# Fitting an antibody to a Prevotella DUF600 family protein

How do you grip a surface that mixes acidic side chains with greasy patches? This site on a DUF600 family protein from Prevotella spans helices, strands and loops, and an antibody Fv has to cover its hydrophobic parts without stranding polar groups.

Target (possibly a single domain): MTIDEIYEVIANGVVACLSTEVWDKAVLYVQGDNTYVETTGIYECKGKTFNLNTHNIDTEVSFALMELHEITTAENSNQWNRATFTIFHDGNFNMEFQWDQELADEINSLS

Starting Fv: VH: QVQLVQSGPEVKKPGTSMKISCKASGFNFSKYSMQWVRQARGQRLEWIGWIHHINDETNYAQKFQERVTITRDMSTSTAYMELSSLRSEDTAVYYCAASLLRITGFVYWGQGTLVTVSS VL: DIQMTQSPSSLSASVGDRVTITCRASQSVYSYLNWYQQKPGRAPKLLIYAASKLVSGVPSRFSGSGSGTDFTLTISSLQPEDFATYYCQQSFSVPFTFGQGTKLEIK

Predicted complex (target, then binder):
């Protein structure tokens, strides 16, 4: 997929998790790499925050996020293991990537 | 040293509530989601619910949805599970557990709390 | 809910034997499959996560394999301390369901 197609899949998948047509913004919190993805989220409506139920999120979103990780970390640059996807009711969105060293260390210590 | 230390055994009458504490030490409590699982005598492990470390999202198994509340207190590194409207079939050992990610499973477990519901 | 079915329900084996326990999910859980050991009166202990990744401190005689719906736990050379009940668990989607368990007994 192209990067634009990846973001379209993510955006459509997040909006599909909303149980209401009245919402201002939704945020997907992502942990993962090119082999796994974990998500949770919130949405806001009229200044109040609610949980976004992502356990039913389309698996195409998980594959899109894993592919995004592979593309954006190619040649070992711009490493990330967390991402924050924000989408507004008007369709505008933003993606921010973060490196959480404590998460990386904890995963490595498990094995 | 990693520990999850649960509150002691309880004997309860039907129709009452119980609340179990699970105090964590030896790991970064803010990075782990807290899970609750029970096991009746001779039965399989049964997942009750969880509280997610990022946004305090809770999810409960359908059979507990109307009776369970899971919370946590970051200042004391303690998770709690309250179960109301107790019945005799709620007699079980209740465990808390900690998970880093869903894919890593339940890495740390409390010692278990026996809750007995009888008249 | 994703149903987890273990086979066999119980198994008798001797020290030194190779033991295989299987677990089947009612739908794909990808690699979100964990294996636990539980001894009487004690909490479960995580052995394997992500279908095949061995937890630090768990003996290398334990291994896991599979993906999707069909998974296997193998003990290559059974030791006296391995007699316990083993549970698989999917952690792909809530509720995070467990198999019914496999009781491994000394022959």
């Amino acid at each position: 997929m192209t990067i634009d197609e990846i973001y379209e899949v993510i955006a459509n998948g997040v909006v599909a998790c909303l149980s209401t047509e009245v919402w201002d913004k939704a945020v997907l919190y992502v942990q993962g790499d090119n082999t796994y993805v974990e998500t949770t989220g919130i949405y806001e409506c009229k200044g109040k925050t609610f949980n976004l139920n992502t356990h039913n999120i389309d698996t195409e979103v998980s594959f899109a996020l894993m592919e995004l990780h592979e593309i954006t970390t190619a040649e070992n640059s711009n490493q990330w293991n967390r991402a924050t996807f924000t989408i507004f009711h008007d369709g505008n969105f933003n993606m921010e990537f973060q490196w959480d060293q404590e998460l990386a260390d904890e995963i490595n210590s498990l094995s | 040293q990693v520990q999850l230390v649960q509150s002691g055994p309880e004997v309860k009458k039907p129709g009452t509530s119980m609340k179990i504490s699970c105090k964590a030490s030896g790991f970064n409590f803010s990075k782990y989601s807290m899970q609750w699982v029970r096991q009746a005598r001779g039965q399989r492990l049964e997942w009750i619910g969880w509280i997610h470390h990022i946004n305090d999202e809770t999810n409960y198994a359908q059979k507990f949805q109307e009776r369970v509340t899971i919370t946590r207190d970051m200042s004391t590194s303690t998770a709690y599970m309250e179960l109301s409207s107790l019945r005799s079939e709620d007699t079980a050992v209740y465990y808390c557990a900690a998970s880093l990610l869903r894919i890593t499973g339940f890495v740390y477990w409390g010692q278990g709390t026996l809750v007995t519901v009888s008249s | 809910d994703i149903q987890m079915t273990q086979s066999p329900s119980s198994l008798s084996a001797s020290v030194g034997d190779r033991v295989t326990i299987t677990c089947r999910a009612s739908q794909s859980v990808y690699s979100y499959l964990n294996w636990y050991q539980q001894k009487p009166g004690r909490a479960p202990k995580l052995l394997i996560y992500a279908a095949s990744k061995l937890v630090s401190g768990v003996p290398s005689r334990f291994s896991g394999s599979g993906s999707g719906t069909d998974f296997t736990l193998t003990i290559s050379s059974l030791q006296p301390e391995d007699f316990a009940t083993y549970y698989c668990q999917q952690s792909f989607s809530v509720p995070f369901t467990f198999g019914q368990g496999t009781k491994l007994e000394i022959k």

All structures and binding effects here are computed estimates that still need experimental confirmation. Numbering is sequential along each chain, not an antibody scheme. Binder residues are labelled heavy or light; all others are the target's.

## Round 1: heavy L100A, light Y30F and Y32W

Heavy Leu100 rests against Leu103, Glu106 and Ile107. Light Tyr30 touches Thr59 and Phe63, and light Tyr32 hydrogen-bonds to Val37's backbone. We'd expect this variant to bind far more weakly than the starting design. No reliable pose emerges; lost hydrophobic bulk and lost hydroxyls are both suspects.

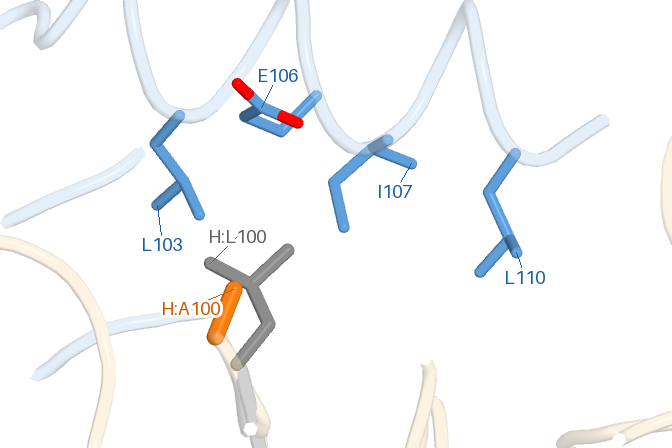
Heavy L100A near Leu103, Glu106 and Ile107, with the old side chain gray, the new orange and target residues blue. These views use one predicted model apiece and draw its polar contacts as dashes; some don't hold up in repeat predictions, and the text doesn't count them.

## Round 2: heavy Y32D, N55Y and I103M

Heavy Tyr32 hydrogen-bonds to Glu106, and heavy Asn55 to Thr40 and Gly41's backbone, while heavy Ile103 leans on Tyr36. After these mutations, predicted affinity is much lower. The binding mode is uncertain, but an aspartate facing Glu106 could be repelled.

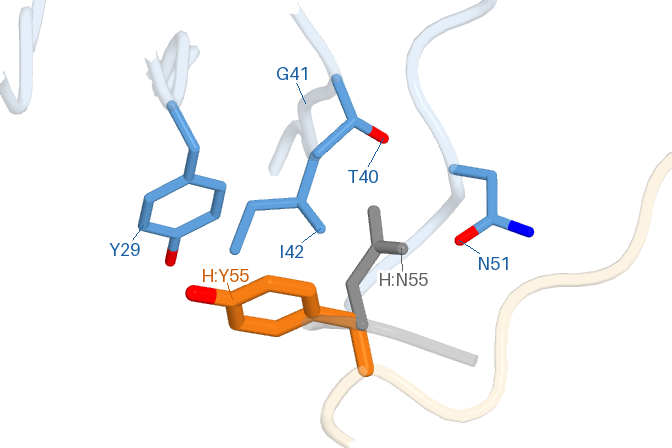
Heavy N55Y laid onto the earlier pose, near Thr40 and Gly41.

## Round 3: heavy L100M and T104W, light V55W

Heavy Leu100 sits on the Ile107 helix, where heavy Thr104 meets Leu110 and light Val55 grazes it. The variant is predicted to bind far worse. It has no dependable pose, perhaps because two tryptophans overcrowd Leu110.

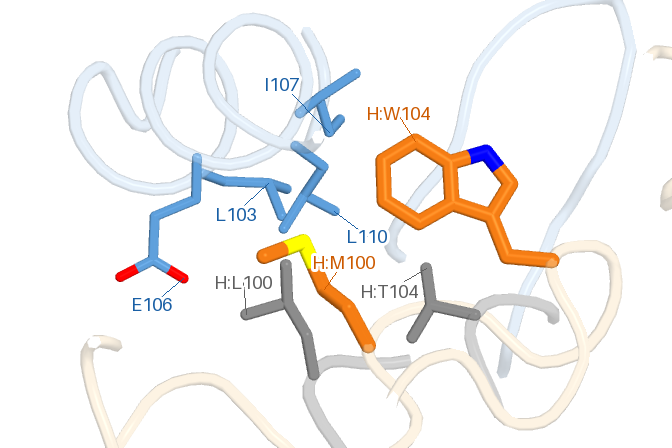
Heavy L100M and T104W near Ile107 and Leu110.

## Round 4: heavy K31R, light S93F

Heavy Lys31 forms salt bridges with Asp100 and Glu102, close to the like-charged Arg82. Light Ser93 brushes His55. We'd expect stronger binding than the running best's, so both mutations carry forward. Heavy Arg31 keeps the same partners, and light Phe93 only skims Asn56. Arginine's broad guanidinium may suit the paired acids, but the contacts don't show which mutation helps.

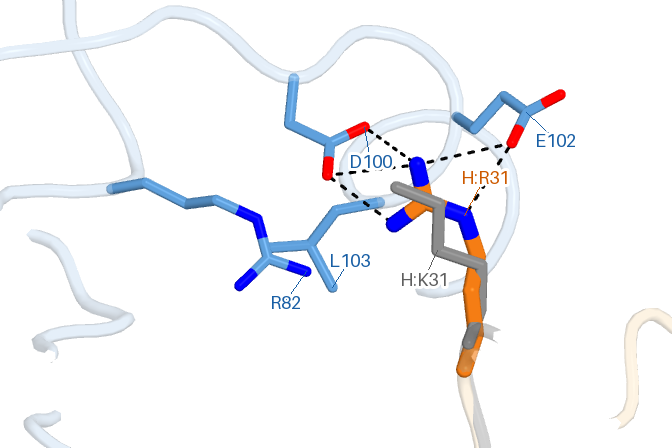
Heavy K31R beside Arg82, Asp100 and Glu102.

## Round 5: heavy E57L and L101H, light V29I

Heavy Glu57 lightly touches the Asn51 region, heavy Leu101 nestles among Gln31, Tyr36, Glu38 and Ile107, and light Val29 has no steady partner. Modelled affinity falls sharply. Without a trustworthy pose, one guess is that polar histidine fits poorly in the leucine's niche.

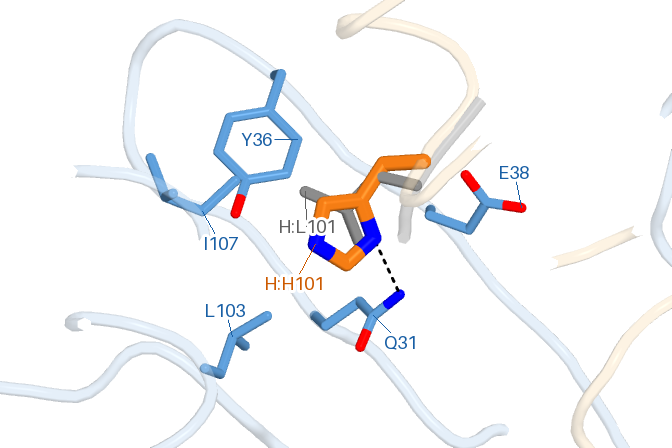
Heavy L101H among Gln31, Tyr36, Glu38 and Ile107.

## Round 6: heavy I103L

Heavy Ile103 lies against Tyr36, its backbone hydrogen-bonded to Glu38. The variant is predicted to bind about as well, and the running best stands. Leucine keeps both interactions, and light Tyr32 now touches Glu38. Either branching pattern apparently fits.

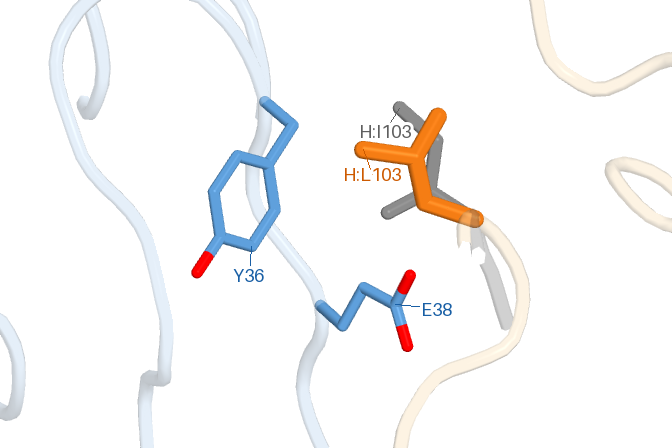
Heavy I103L beside Tyr36 and Glu38.

## Round 7: heavy R31Q, H52Y and I103N

Heavy Arg31 pairs with Asp100 and Glu102, heavy His52 contacts Thr40, and heavy Ile103 covers Tyr36. We'd expect far weaker binding than the running best's. Heavy Gln31 trades the salt bridges for a hydrogen bond to Glu102. Heavy Tyr52 still meets Thr40, and heavy Asn103 meets Tyr36 but loses the backbone bond to Glu38. Several losses probably add up.

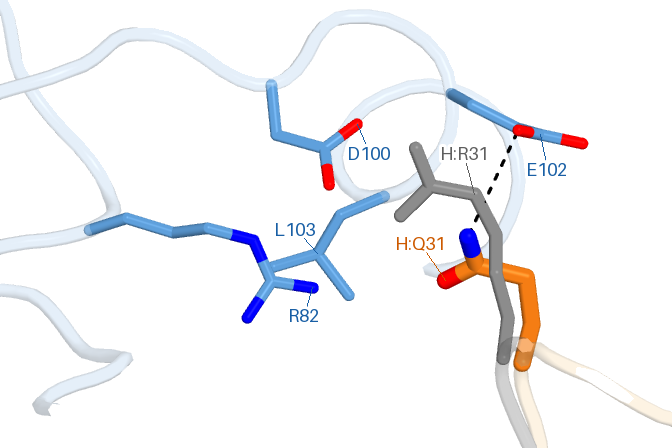
Heavy R31Q near Asp100 and Glu102.

## Round 8: heavy R31H, light Y30L and V55F

Heavy Arg31 bridges the acids, light Tyr30 touches Phe63, and light Val55 just reaches Leu110. Predicted affinity is about the same, so nothing carries forward. Heavy His31 gives up the salt bridges but hydrogen-bonds to Glu106, which heavy Tyr32 stops doing. Light Leu30 retains Phe63, and light Phe55 settles onto Leu110. Gains may be offsetting losses.

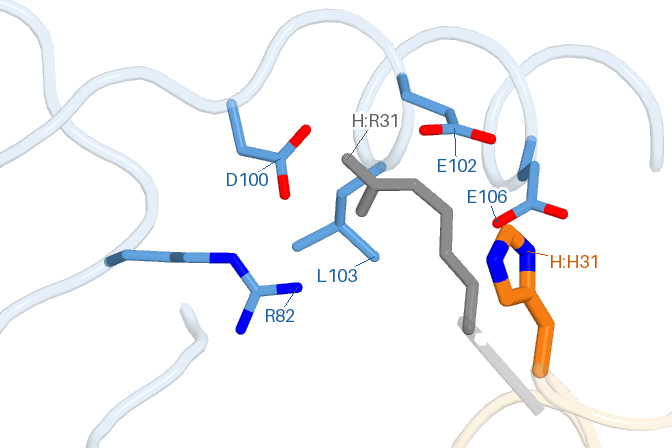
Heavy R31H near Asp100, Glu102 and Glu106.

## Round 9: light Y30S

The light Tyr30 ring rests on Phe63. This variant binds about as well in the prediction, leaving the running best in place. Serine makes no lasting contact, suggesting the ring contributes little at this stage.

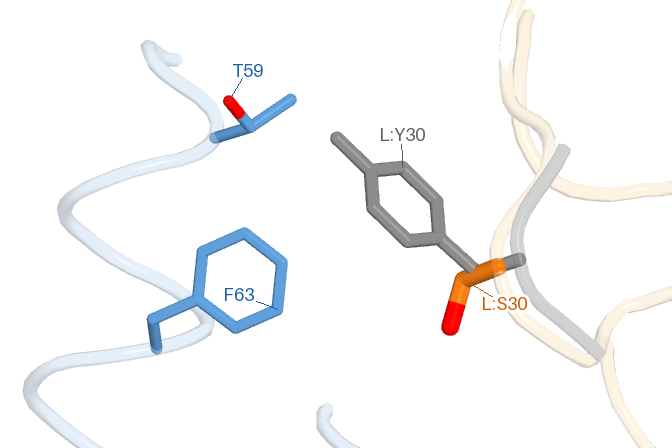
Light Y30S near Thr59 and Phe63.

## Round 10: heavy I54V and T104V

Heavy Ile54 contacts Tyr29, and heavy Thr104 contacts Leu110. We'd expect weaker binding than the running best's. Heavy Val104 keeps Leu110, but heavy Val54 loses Tyr29 and only brushes Thr40. Shorter reach may be the cost, though the lost threonine hydroxyl could also matter.

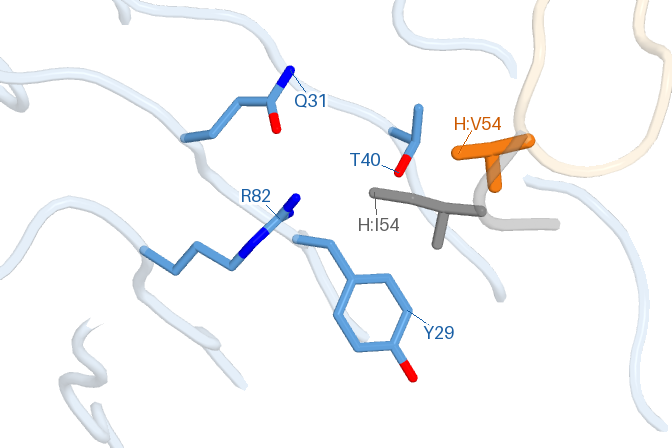
Heavy I54V near Tyr29 and Thr40.

## Round 11: heavy R102T and T104R, light V55L

Heavy Arg102 lies against Glu38 and His55, with a backbone hydrogen bond to Glu38. Heavy Thr104 and, faintly, light Val55 touch Leu110. After these mutations, computed affinity is much lower. No pose is convincing; the variant removes a positive charge near an acid and puts one beside a leucine, both plausibly costly.

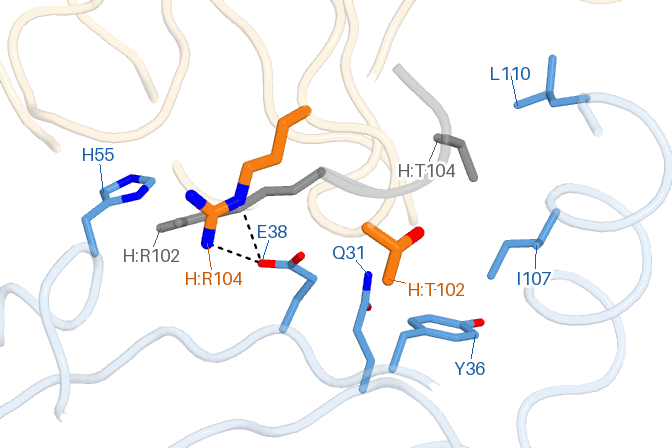
Heavy R102T and T104R near Glu38, His55 and Leu110.

## Round 12: light F92W

Light Phe92 sits against Thr59. The variant is predicted to bind better and becomes the running best. Tryptophan keeps Thr59, and its larger ring may reseat the interface: heavy Trp50 and heavy His52 now meet His55, and heavy His52 hydrogen-bonds to Glu38 while heavy Ile103's backbone lets go.

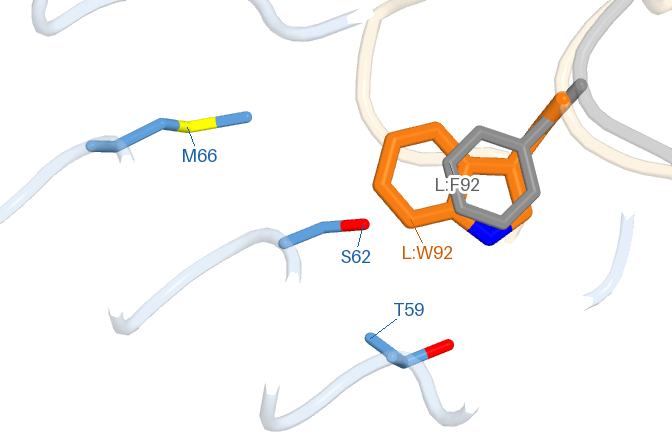
Light F92W beside Thr59, Ser62 and Met66.

## Round 13: heavy R31Y, light Y49L and F93L

Heavy Arg31 holds its salt bridges, light Tyr49 covers Leu110 and hydrogen-bonds to Ser111, and light Phe93 skims Asn56. We'd expect binding to be weaker than the running best's. Heavy Tyr31 hydrogen-bonds to Asp100 without charge pairing, light Leu49 loses Ser111 and hardly reaches Leu110, and light Leu93 grazes His55. The looser hold on the target's C-terminal end probably contributes.

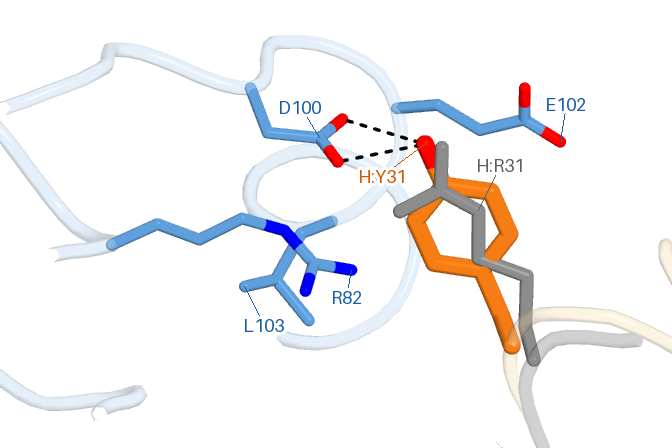
Heavy R31Y near Asp100, Glu102 and Leu103.

## Round 14: heavy I54E and N55R, light S31I

Heavy Ile54 touches Tyr29 and Thr40, heavy Asn55 hydrogen-bonds to Thr40 and Gly41's backbone, and light Ser31 has no stable contact. Predicted affinity is higher, and all three mutations carry forward. Heavy Glu54 forms a salt bridge with Arg82, while heavy Arg55 takes over Tyr29 and keeps the Thr40 bond. Light Ile31 brushes Thr35, light Tyr30 gains Thr35's backbone and Met66, and light Trp92 reaches Phe63. Charge matching is an appealing explanation, but no mutation is isolated.

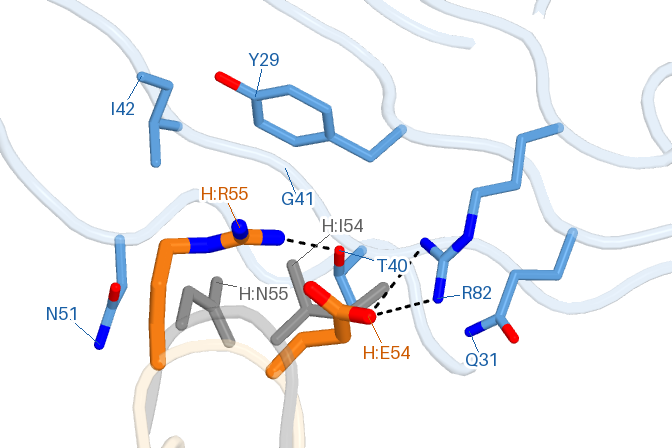
Heavy N55R and I54E near Tyr29, Thr40 and Arg82.

## Round 15: heavy N28D and N59Q, light F93L

Heavy Asn28 grazes Glu102, heavy Asn59 hydrogen-bonds to His55, and light Phe93 now rests on Thr59. The variant is predicted to bind far worse. Heavy Gln59 adds a bond to Asn53, but heavy Asp28 puts a negative charge near Glu102 and light Leu93 loses Thr59. Repulsion and poorer packing probably outweigh the new bond.

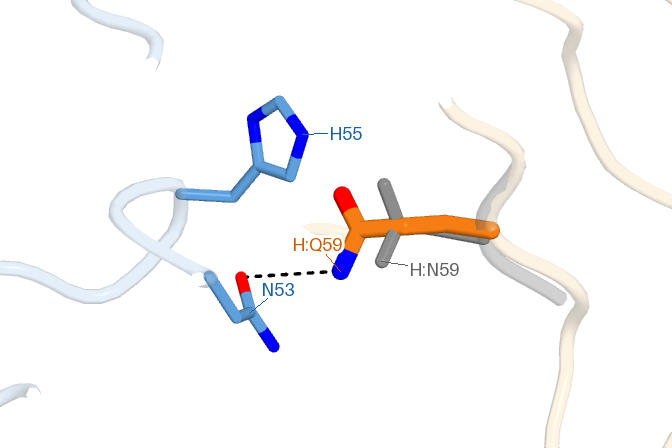
Heavy N59Q beside Asn53 and His55.

## Round 16: heavy H53L, E54T and R55T

Heavy His53 just touches Gln31, heavy Glu54 pairs with Arg82, and heavy Arg55 engages Tyr29 and Thr40. We'd expect much weaker binding than the running best's. None of the replacements holds a steady contact, probably because the threonines are too short and lack the charge to pair with Arg82.

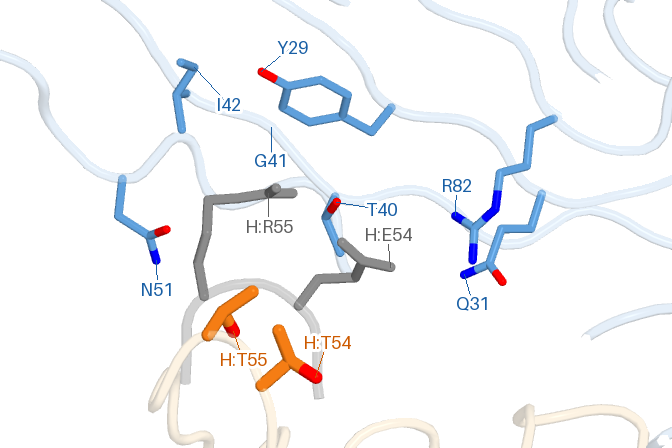
Heavy R55T and E54T near Tyr29, Thr40 and Arg82.

## The final design

The round 14 design is the overall best, with a confidently modelled interface and far stronger predicted binding than the start. It carries heavy K31R, I54E and N55R, plus light S31I, F92W and S93F.

Final Fv: VH: QVQLVQSGPEVKKPGTSMKISCKASGFNFSRYSMQWVRQARGQRLEWIGWIHHERDETNYAQKFQERVTITRDMSTSTAYMELSSLRSEDTAVYYCAASLLRITGFVYWGQGTLVTVSS VL: DIQMTQSPSSLSASVGDRVTITCRASQSVYIYLNWYQQKPGRAPKLLIYAASKLVSGVPSRFSGSGSGTDFTLTISSLQPEDFATYYCQQSWFVPFTFGQGTKLEIK

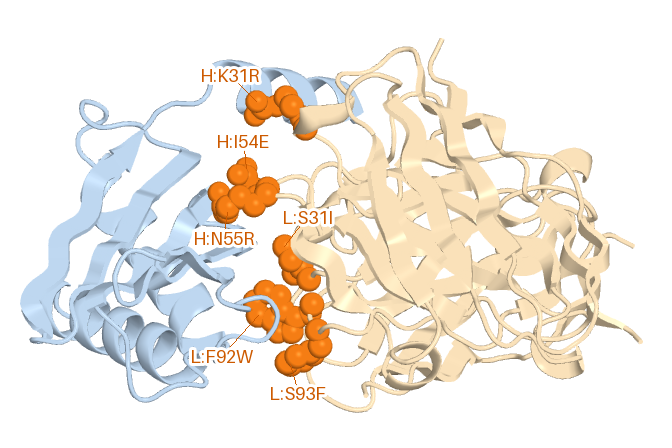
The final complex, target pale blue and binder pale orange, with side chains changed from the start as orange spheres.

## What this target wants

The predictions favor matched charges: heavy Arg31 facing Asp100 and Glu102, and heavy Glu54 facing Arg82, with long-reaching heavy Arg55 at Tyr29 and Thr40. Histidine at heavy 31 is tolerated in one combination, so those salt bridges may be replaceable.

They also favor aliphatic side chains at heavy 100, 101 and 103 against Ile107 and Tyr36, heavy Arg102 beside Glu38, and a compact residue at heavy 104. Aromatics suit light 49, at Leu110 and Ser111, and light 92 and 93, along the Thr59 helix. Light F92W is the only gain traced to a single mutation.

They disfavor acids near Glu102 or Glu106, short side chains at heavy 54 and 55, and tryptophans or arginine crowding Leu110. These warnings come from combined mutations, so each remains an inference.